Biochemist: Which surface does the binder cover? The target is a putative pre-16S rRNA nuclease from an Actinomycetota bacterium, possibly just one domain, and the binder is a 67-residue minibinder.

Target: MSLPSGRRLAIDFGQVRSGIAISDALGMIATPLETIDTPKLLARIGELAREFDLHTIYLGLPTHLSGSEGESARLVRHFADQLVEQKIAPIFLVDERLSSKSAEQSKGMVERFGIDAVAAAHILDFALTGERNTGKRFGEAVNA

Starting binder: VKSLEEIIEEEAEDVVNFRMKLLRYEFEKEGREPSPEELERIRRKLRKAILARMRRLVREYLEAQAQ

Here is the predicted structure of the unmutated complex.
Amino acid sequence: MSLPSGRRLAIDFGQVRSGIAISDALGMIATPLETIDTPKLLARIGELAREFDLHTIYLGLPTHLSGSEGESARLVRHFADQLVEQKIAPIFLVDERLSSKSAEQSKGMVERFGIDAVAAAHILDFALTGERNTGKRFGEAVNA
Amino acid sequence: VKSLEEIIEEEAEDVVNFRMKLLRYEFEKEGREPSPEELERIRRKLRKAILARMRRLVREYLEAQAQ
């Protein structure tokens, strides 16, 4: 049995601004990285892929409390399709209702990185927990 | 060939370095420049927490894979 390898990214996609979080090289601990203007997001992910060995990119999927998907989810799925075409790493969607972590413990990080980067770190932490439980990527795969 | 503990310690140190870089950005945003002693105190606390967490998570992963 070997240790997992490669960093995981998580993205909290927004229409105007998006949040990015990244894991350590063993895929254990999530850290918020930055909030970025969404038009720059795809290029930034490409930069990170050149800097780090990326194992998986997790993308938060916003859903209504009823479980239905609205315009925000459609935008996320469109971005996911664009990202898959870059052939950087496998892309997995994470239902954001599953990542409801209190932001109170992250107050300083919210002020520094913005709510979007902290939200991305919560998404990532949830996905990493899923990976540890199953040995597999968490969430819904986006087909190439 | 690195031991398991060496791998854990190296990754924990990388996480600590990364988070200290992010924390310094926060201080700059607040207009603060903490003393070297304050920064070292913060780093020591962070290292202890990250190392403990990394050991636990790696152990949990290995135990789950042994099933």
């Amino acid at each position: 049995m070997s240790l997992p390898s490669g960093r995981r990214l998580a993205i909290d996609f927004g229409q105007v601004r998006s949040g990015i979080a990244i894991s350590d090289a063993l895929g254990m601990i999530a850290t918020p990285l930055e909030t970025i203007d969404t038009p720059k997001l795809l290029a930034r992910i490409g930069e990170l892929a050149r800097e780090f060995d990326l194992h998986t990119i997790y993308l938060g999927l916003p859903t209504h409390l009823s479980g239905s998907e609205g315009e925000s989810a459609r935008l996320v799925r469109h971005f996911a399709d664009q990202l898959v075409e870059q052939k950087i790493a496998p892309i997995f969607l994470v239902d954001e209702r599953l990542s409801s972590k209190s932001a109170e413990q992250s107050k300083g990080m919210v002020e520094r990185f913005g709510i979007d980067a902290v939200a991305a770190a919560h998404i990532l932490d949830f996905a990493l927990t899923g990976e540890r439980n199953t040995g597999k990527r968490f969430g819904e795969a986006v087909n190439a | 060939v690195k031991s398991l503990e060496e791998i854990i310690e190296e990754e924990a140190e990388d996480v600590v370095n990364f988070r200290m870089k992010l924390l310094r950005y926060e201080f700059e945003k607040e207009g603060r420049e903490p003393s070297p002693e304050e920064l070292e105190r913060i780093r020591r606390k962070l290292r202890k927490a990250i190392l403990a967490r990394m050991r636990r998570l790696v152990r949990e992963y290995l135990e789950a894979q042994a099933q």

Structural biologist: Its two helices lie across the target's strands and loops from I22 to L33, reaching the N-terminal tail and helical residues including R112, F113, D125 and R132. Every structure and outcome here is computed, not measured in an assay. Each trial is compared with the parent sequence, the best design so far.

Biochemist: The first trial makes R19M and L57A in the binder. R19, in the first helix, hydrogen-bonds to target T31 and the A30 backbone; L57, in the second, rests on target M28 and R132. Is predicted binding better, or not?

Structural biologist: Not. It's far worse. M19 touches target T31 without the hydrogen bonds, while A57 keeps its neighbours with less bulk. Either could be costly, despite a new salt bridge from binder E60 to target R132.

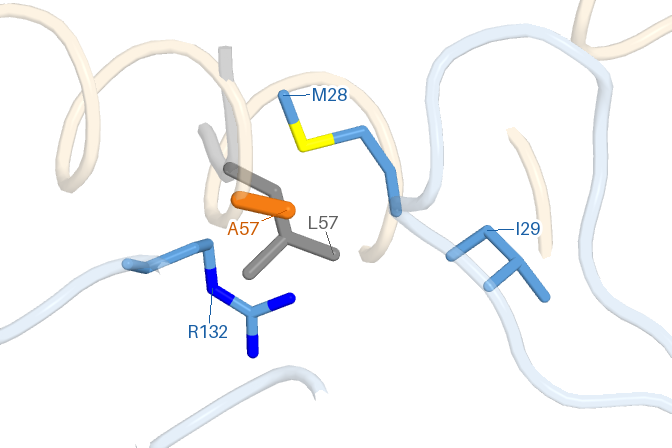
L57A beside target M28, I29 and R132, with the old side chain gray, the new one orange and target residues blue. Throughout, dashed lines are the polar contacts of just the one model drawn; the text goes by what most predictions agree on, which may be fewer bonds.

Biochemist: Next are L22G and Y25H, in the first helix. L22 lies against target F113, and Y25 against target R112. Any predicted binding penalty?

Structural biologist: None to speak of, and no bonus either, so the parent sequence stays. G22 only grazes target F113 and H25 has no lasting contact. Binder D14 gains a salt bridge to target R7, which may compensate.

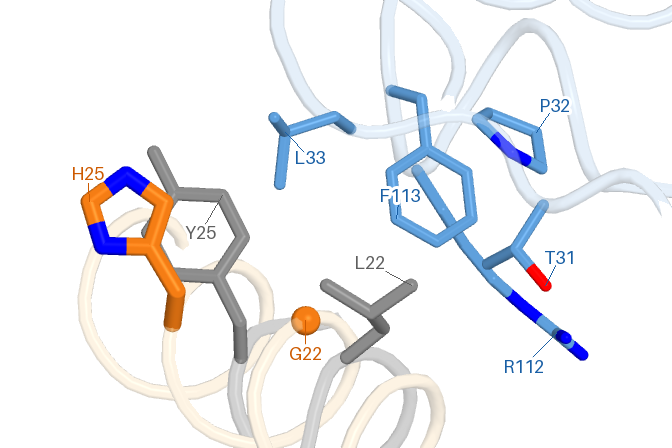
L22G and Y25H with target T31, P32, L33, R112 and F113.

Biochemist: Assume F27L and L57V are introduced. F27 brushes target R112, and L57 sits on target M28 and R132. Is binding predicted to drop?

Structural biologist: Yes, sharply. L27 loses its marginal contact, V57 keeps its partners, and binder L4 and I7 leave target L3. Valine is shorter and less suited to helices than leucine, which might unsettle the fit.

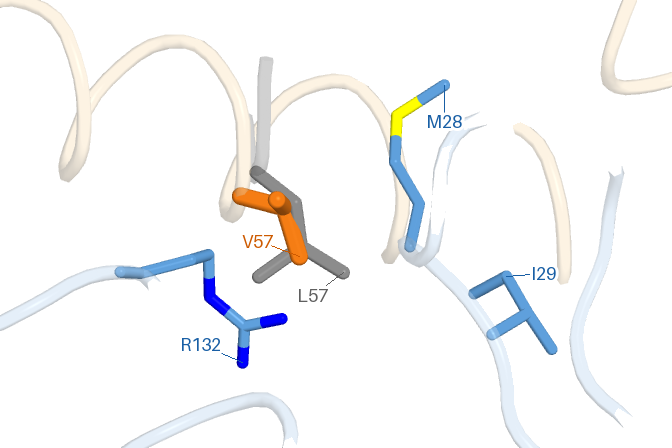
L57V near target M28, I29 and R132.

Biochemist: What is your verdict on F18L with K21R: help, hindrance or neither? In the first helix, F18 covers target I22, T31 and L33, while K21 skims target R112.

Structural biologist: A predicted help, and both enter the parent sequence. L18 retains only target T31, R21 has no stable partner, and binder D14 forms a salt bridge with target R7. That bridge also appears in the level second trial, so the contacts don't fully explain the gain.

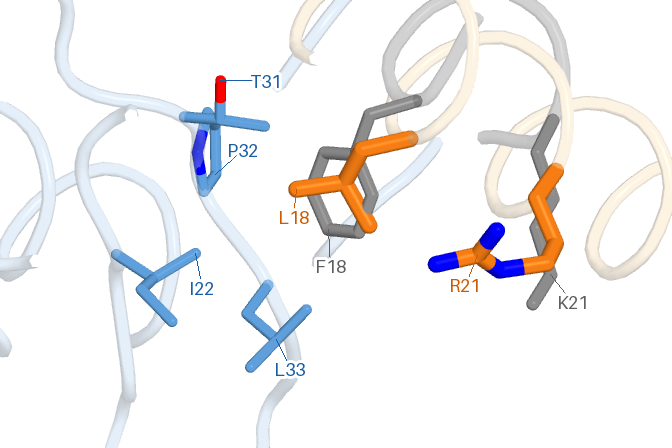
F18L and K21R with target I22, T31, P32 and L33.

Biochemist: How does R19K, L23V and V58I stack up against the new parent sequence? R19 bonds to target A30 and T31, L23 leans on target R112, and V58 on target M28.

Structural biologist: Far behind in predicted binding. K19 and V23 hardly reach their partners, while I58 stays on target M28. Lysine keeps the charge but lacks arginine's broad hydrogen-bonding group, a plausible part of the loss.

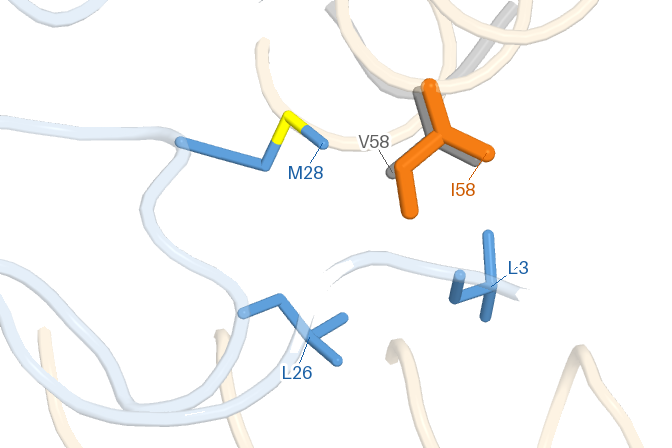
V58I beside target L3, L26 and M28.

Biochemist: Now R19F and M54S. R19 has those same bonds, and M54, in the second helix, nestles against target D24, M28 and I29. Is predicted binding better?

Structural biologist: No, far worse, and the binder can't be placed reliably. Phenylalanine's ring cannot supply arginine's hydrogen bonds, and serine offers little hydrophobic surface, but those explanations are only inference.

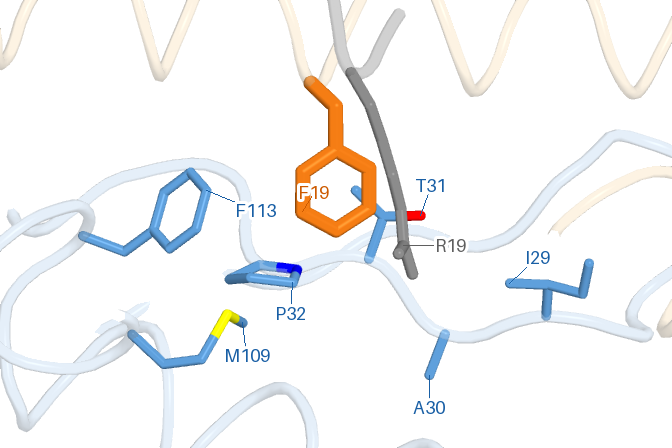
R19F with target I29, A30, T31, P32, M109 and F113.

Biochemist: Any binding penalty from L23Y, I50L and E60R? L23 contacts target R112; in the second helix, I50 meets target I29 and E60 grazes target R132.

Structural biologist: Yes, a predicted penalty. Y23 and L50 keep only faint contact, and R60 has no steady partner. Looser packing may contribute, as may putting a positive charge near target R132.

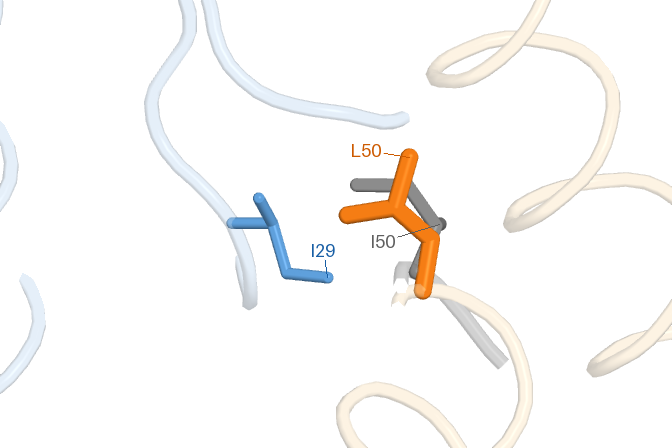
I50L next to target I29.

Biochemist: Suppose we take L22K and R53H. L22 touches target L33 and F113; R53, in the second helix, lies along target I29 and forms a salt bridge with target D125. Does predicted binding drop?

Structural biologist: Yes, steeply, leaving no trustworthy arrangement. Lysine would bring charge into a hydrophobic patch, and the shorter, mostly neutral histidine would probably lose the salt bridge.

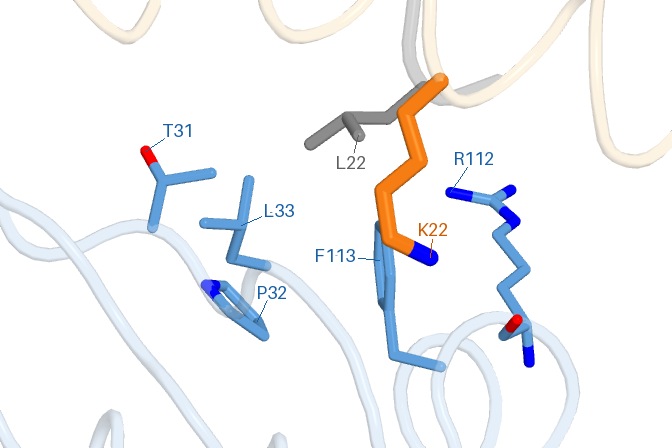
L22K, with the variant laid onto the earlier design's pose, near target T31, P32, L33, R112 and F113.

Biochemist: Your verdict on E11K, E26M and L57I? E11, in the first helix, bonds to the target's A25 backbone and touches its L26, close to the like charge of its D24. E26 meets target R112, and L57 target M28 and R132.

Structural biologist: A large predicted hindrance, with the binder's position uncertain. Lysine might look attractive beside target D24, but its effect can't be separated from losing an acid near target R112 or changing L57.

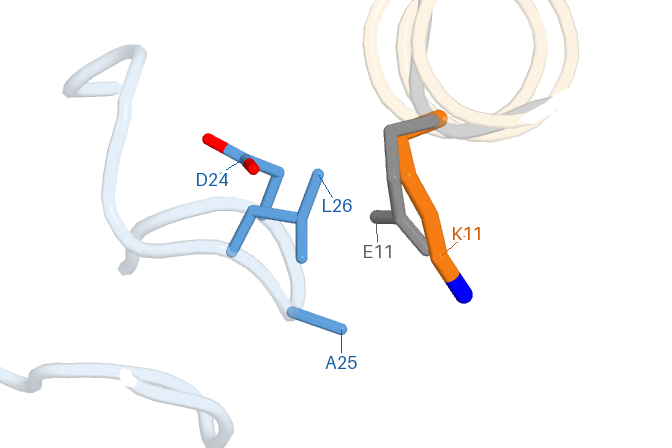
E11K with target D24, A25 and L26.

Biochemist: How does L22F, E60I and L62S compare with the parent sequence? L22 rests on target L33 and F113, E60 brushes target R132, and L62, late in the second helix, meets target L3.

Structural biologist: Far behind, by prediction. F22 adds target P32 to its contacts, but I60 and S62 hold nothing steadily. Losing the hydrophobic contact with target L3 could matter, or the ring could be too bulky.

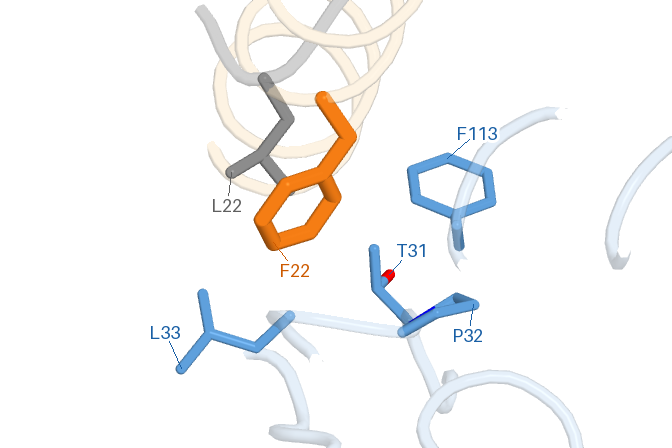
L22F among target T31, P32, L33 and F113.

Biochemist: Is binding better after R19Q and V58A? R19 hydrogen-bonds to target A30 and T31, and V58 sits against target M28.

Structural biologist: No, it's predicted to be far worse. Q19 keeps the bond to target T31 but loses the backbone one. A58 touches target L3 and M28, while binder I7, I50 and M54 each shed contact, suggesting a disturbance across both helices.

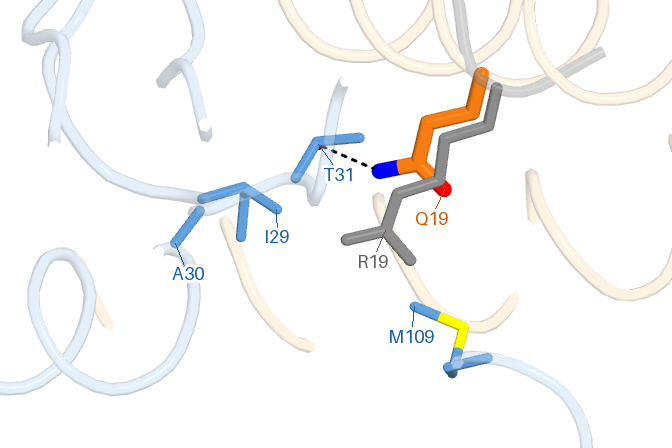
R19Q with target I29, A30, T31 and M109.

Biochemist: Any penalty from E11Q, Y25H and E26Y? E11 bonds to the target's A25 backbone near its acidic D24, Y25 now has no regular partner, and E26 touches target R112.

Structural biologist: None; it's a predicted bonus, and all three are carried forward. Q11 keeps the backbone bond without the charge repulsion, Y26 spreads over target E111 and R112, and H25 remains free. Charge relief and aromatic packing are both plausible, but neither is isolated.

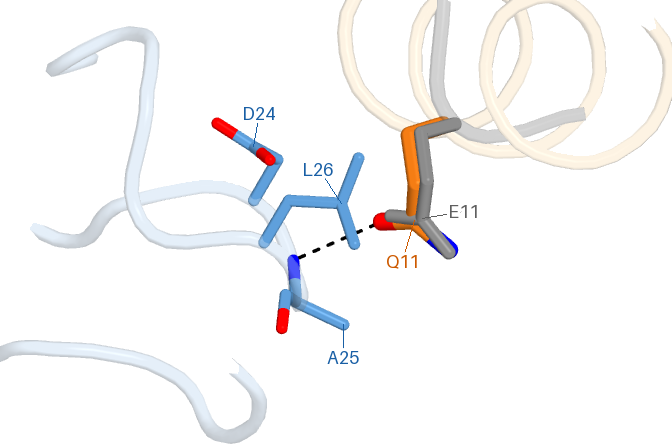
E11Q beside target D24, A25 and L26.

Biochemist: Assume R19D, R53K and A64Y. R19 bonds to target A30 and T31, R53 pairs with target D125, and A64, near the binder's end, skims target R132 and N133. Is binding predicted to drop?

Structural biologist: Yes, heavily. D19 scarcely reaches target T31, and K53 stays on target I29 without the salt bridge. Y64 gains a bond to the target's N133 backbone and contact with its T134, apparently too little to offset losing the arginines.

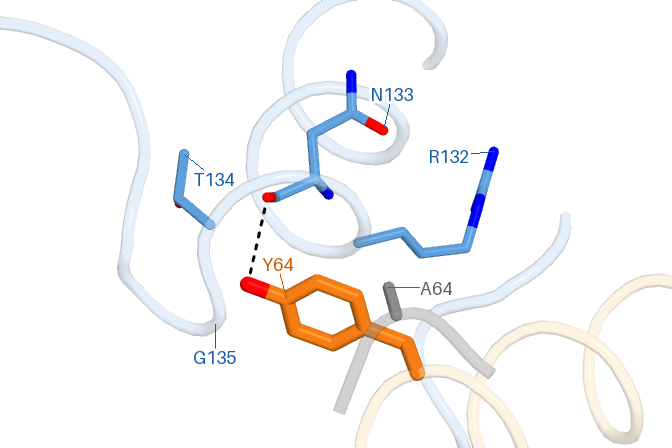
A64Y with target R132, N133, T134 and G135.

Biochemist: Are I7V and L22G a help, a hindrance or neither? I7, early in the first helix, contacts target L3 and L26, and L22 covers target L33 and F113.

Structural biologist: A predicted help, and both join the parent sequence. The smaller residues touch the target only lightly, but binder L18 gains target I22 and F52, and binder R19 gains target F113. Less bulk may let the helix settle differently. L22G also features in the level second trial, so its value may depend on context.

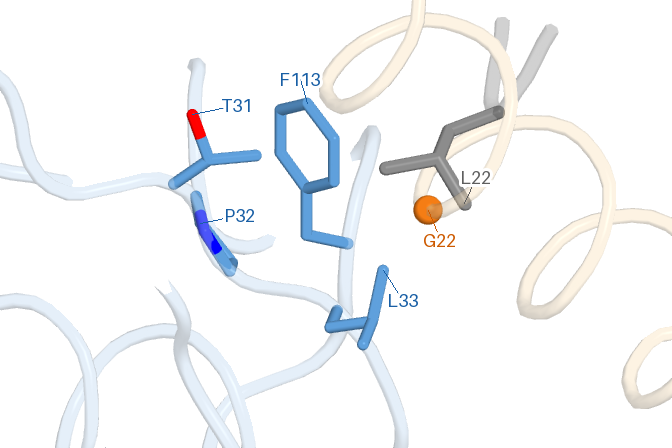
L22G with target T31, P32, L33 and F113.

Biochemist: How does L23V with Q65R stack up? L23 now lies on target R112 and F113, while Q65, at the second helix's tip, grazes target M1 and S2.

Structural biologist: Behind the parent sequence in predicted binding. V23 keeps target R112 but loses F113, and R65 settles against target M1. The shorter reach at binder position 23 is one possible cause.

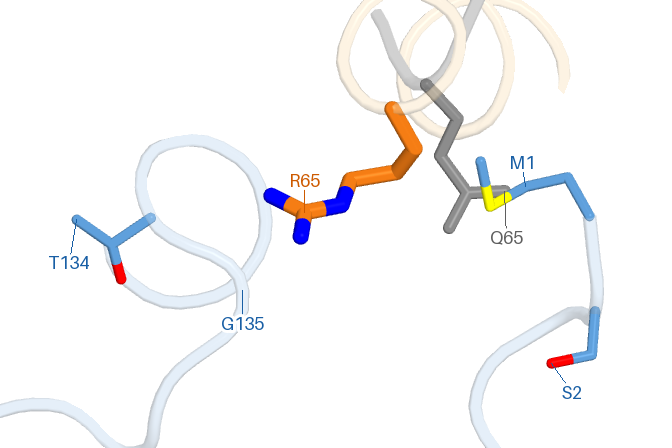
Q65R with target M1, S2, T134 and G135.

Biochemist: And R44E with Q65R? Binder R44, in the second helix, has no consistent target contact, and Q65 brushes target M1 and S2. Is predicted binding better?

Structural biologist: No, it's worse. E44 stays clear, and R65 only skims target E131 through G135. The contacts explain little. Q65R is shared with the previous trial, which makes it a suspect, though it never appears alone.

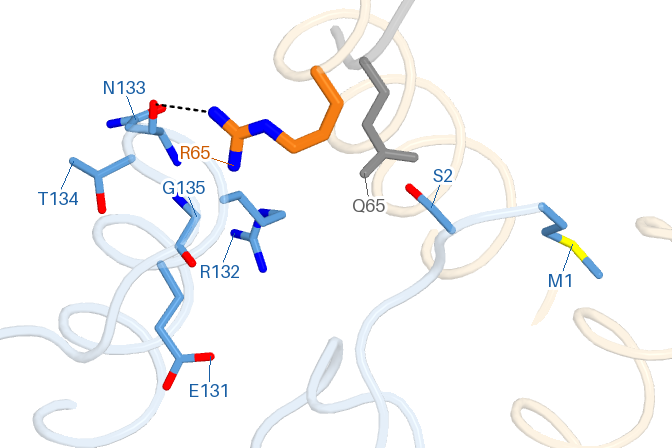
Q65R with target M1, S2 and E131 through G135.

Biochemist: Any binding penalty from D14N, V15A and A66Q? In the first helix, D14 forms the salt bridge to target R7 and V15 sits on target D24 and I29. A66 just reaches target M1.

Structural biologist: Yes, a large predicted one. N14 loses the bridge, A15 merely grazes target T31, and Q66 has no lasting partner. Binder R21 also leaves target F52, and binder H25 and K29 leave target T35, so weaker anchoring may shift the helix.

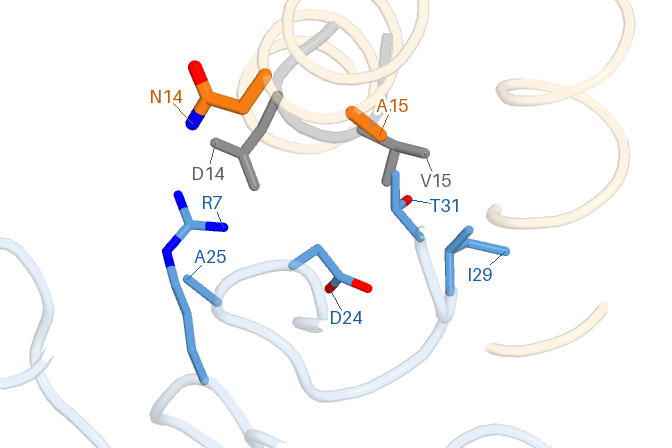
V15A and D14N with target R7, D24, A25, I29 and T31.

Biochemist: Suppose R21K, G22K and Y26R go in. R21 now lies on target L33 and F52 and pairs with target E51, near target R44. G22 lightly touches target P32, L33, R112 and F113, and Y26 covers target R112 through G114. Is binding predicted to drop?

Structural biologist: Yes, greatly, and no dependable placement emerges. K22 might crowd a hydrophobic patch, while R26 would put positive charge beside target R112. The causes can't be separated.

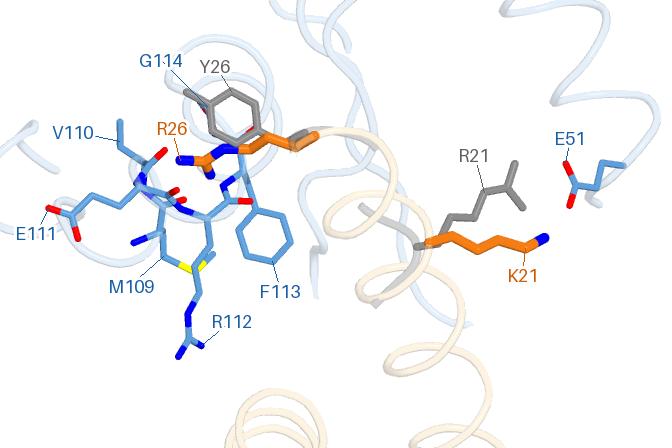
R21K and Y26R, with the variant laid onto the earlier design's pose, near target E51 and M109 through G114.

Biochemist: Which design comes out best overall?

Structural biologist: The one carrying I7V, E11Q, F18L, K21R, L22G, Y25H and E26Y. It has a confidently modelled interface and is predicted to bind far better than the start.

Final binder: VKSLEEVIEEQAEDVVNLRMRGLRHYFEKEGREPSPEELERIRRKLRKAILARMRRLVREYLEAQAQ

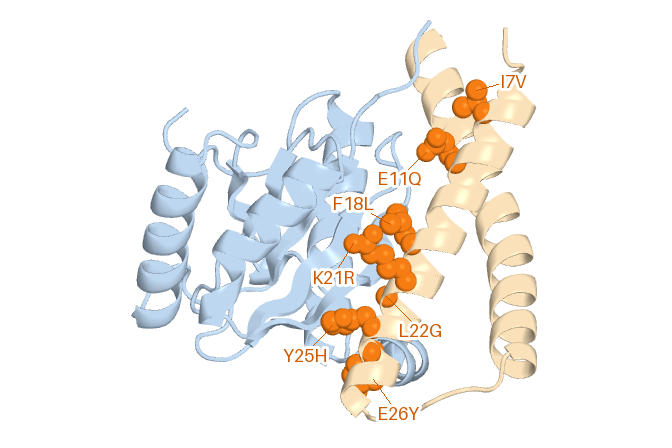
The whole final complex, with the target pale blue, the binder pale orange and side chains that differ from the start as orange spheres.

Biochemist: So what does this target want from a binder?

Structural biologist: The predictions favor polar anchors set among hydrophobic contacts. On the first helix, that means arginine at 19 for target A30 and T31, aspartate at 14 for target R7, neutral glutamine at 11 near target D24, and arginine at 21 for target E51. V15 and L18 cover the target's central strands, while L23 and Y26 lie on its R112 and F113, with a small residue at 22.

On the second helix, they favor arginine at 53 for target D125, and M54, L57, V58, Y61 and L62 over the hydrophobic patch of target L3, M28 and I29.

Since substitutions always come in groups, each preference is an inference. Still, the predictions argue against replacing binder R19, R53 or L57, shrinking the second helix's hydrophobic side chains, or placing lysine or phenylalanine at 22 or arginine at 65.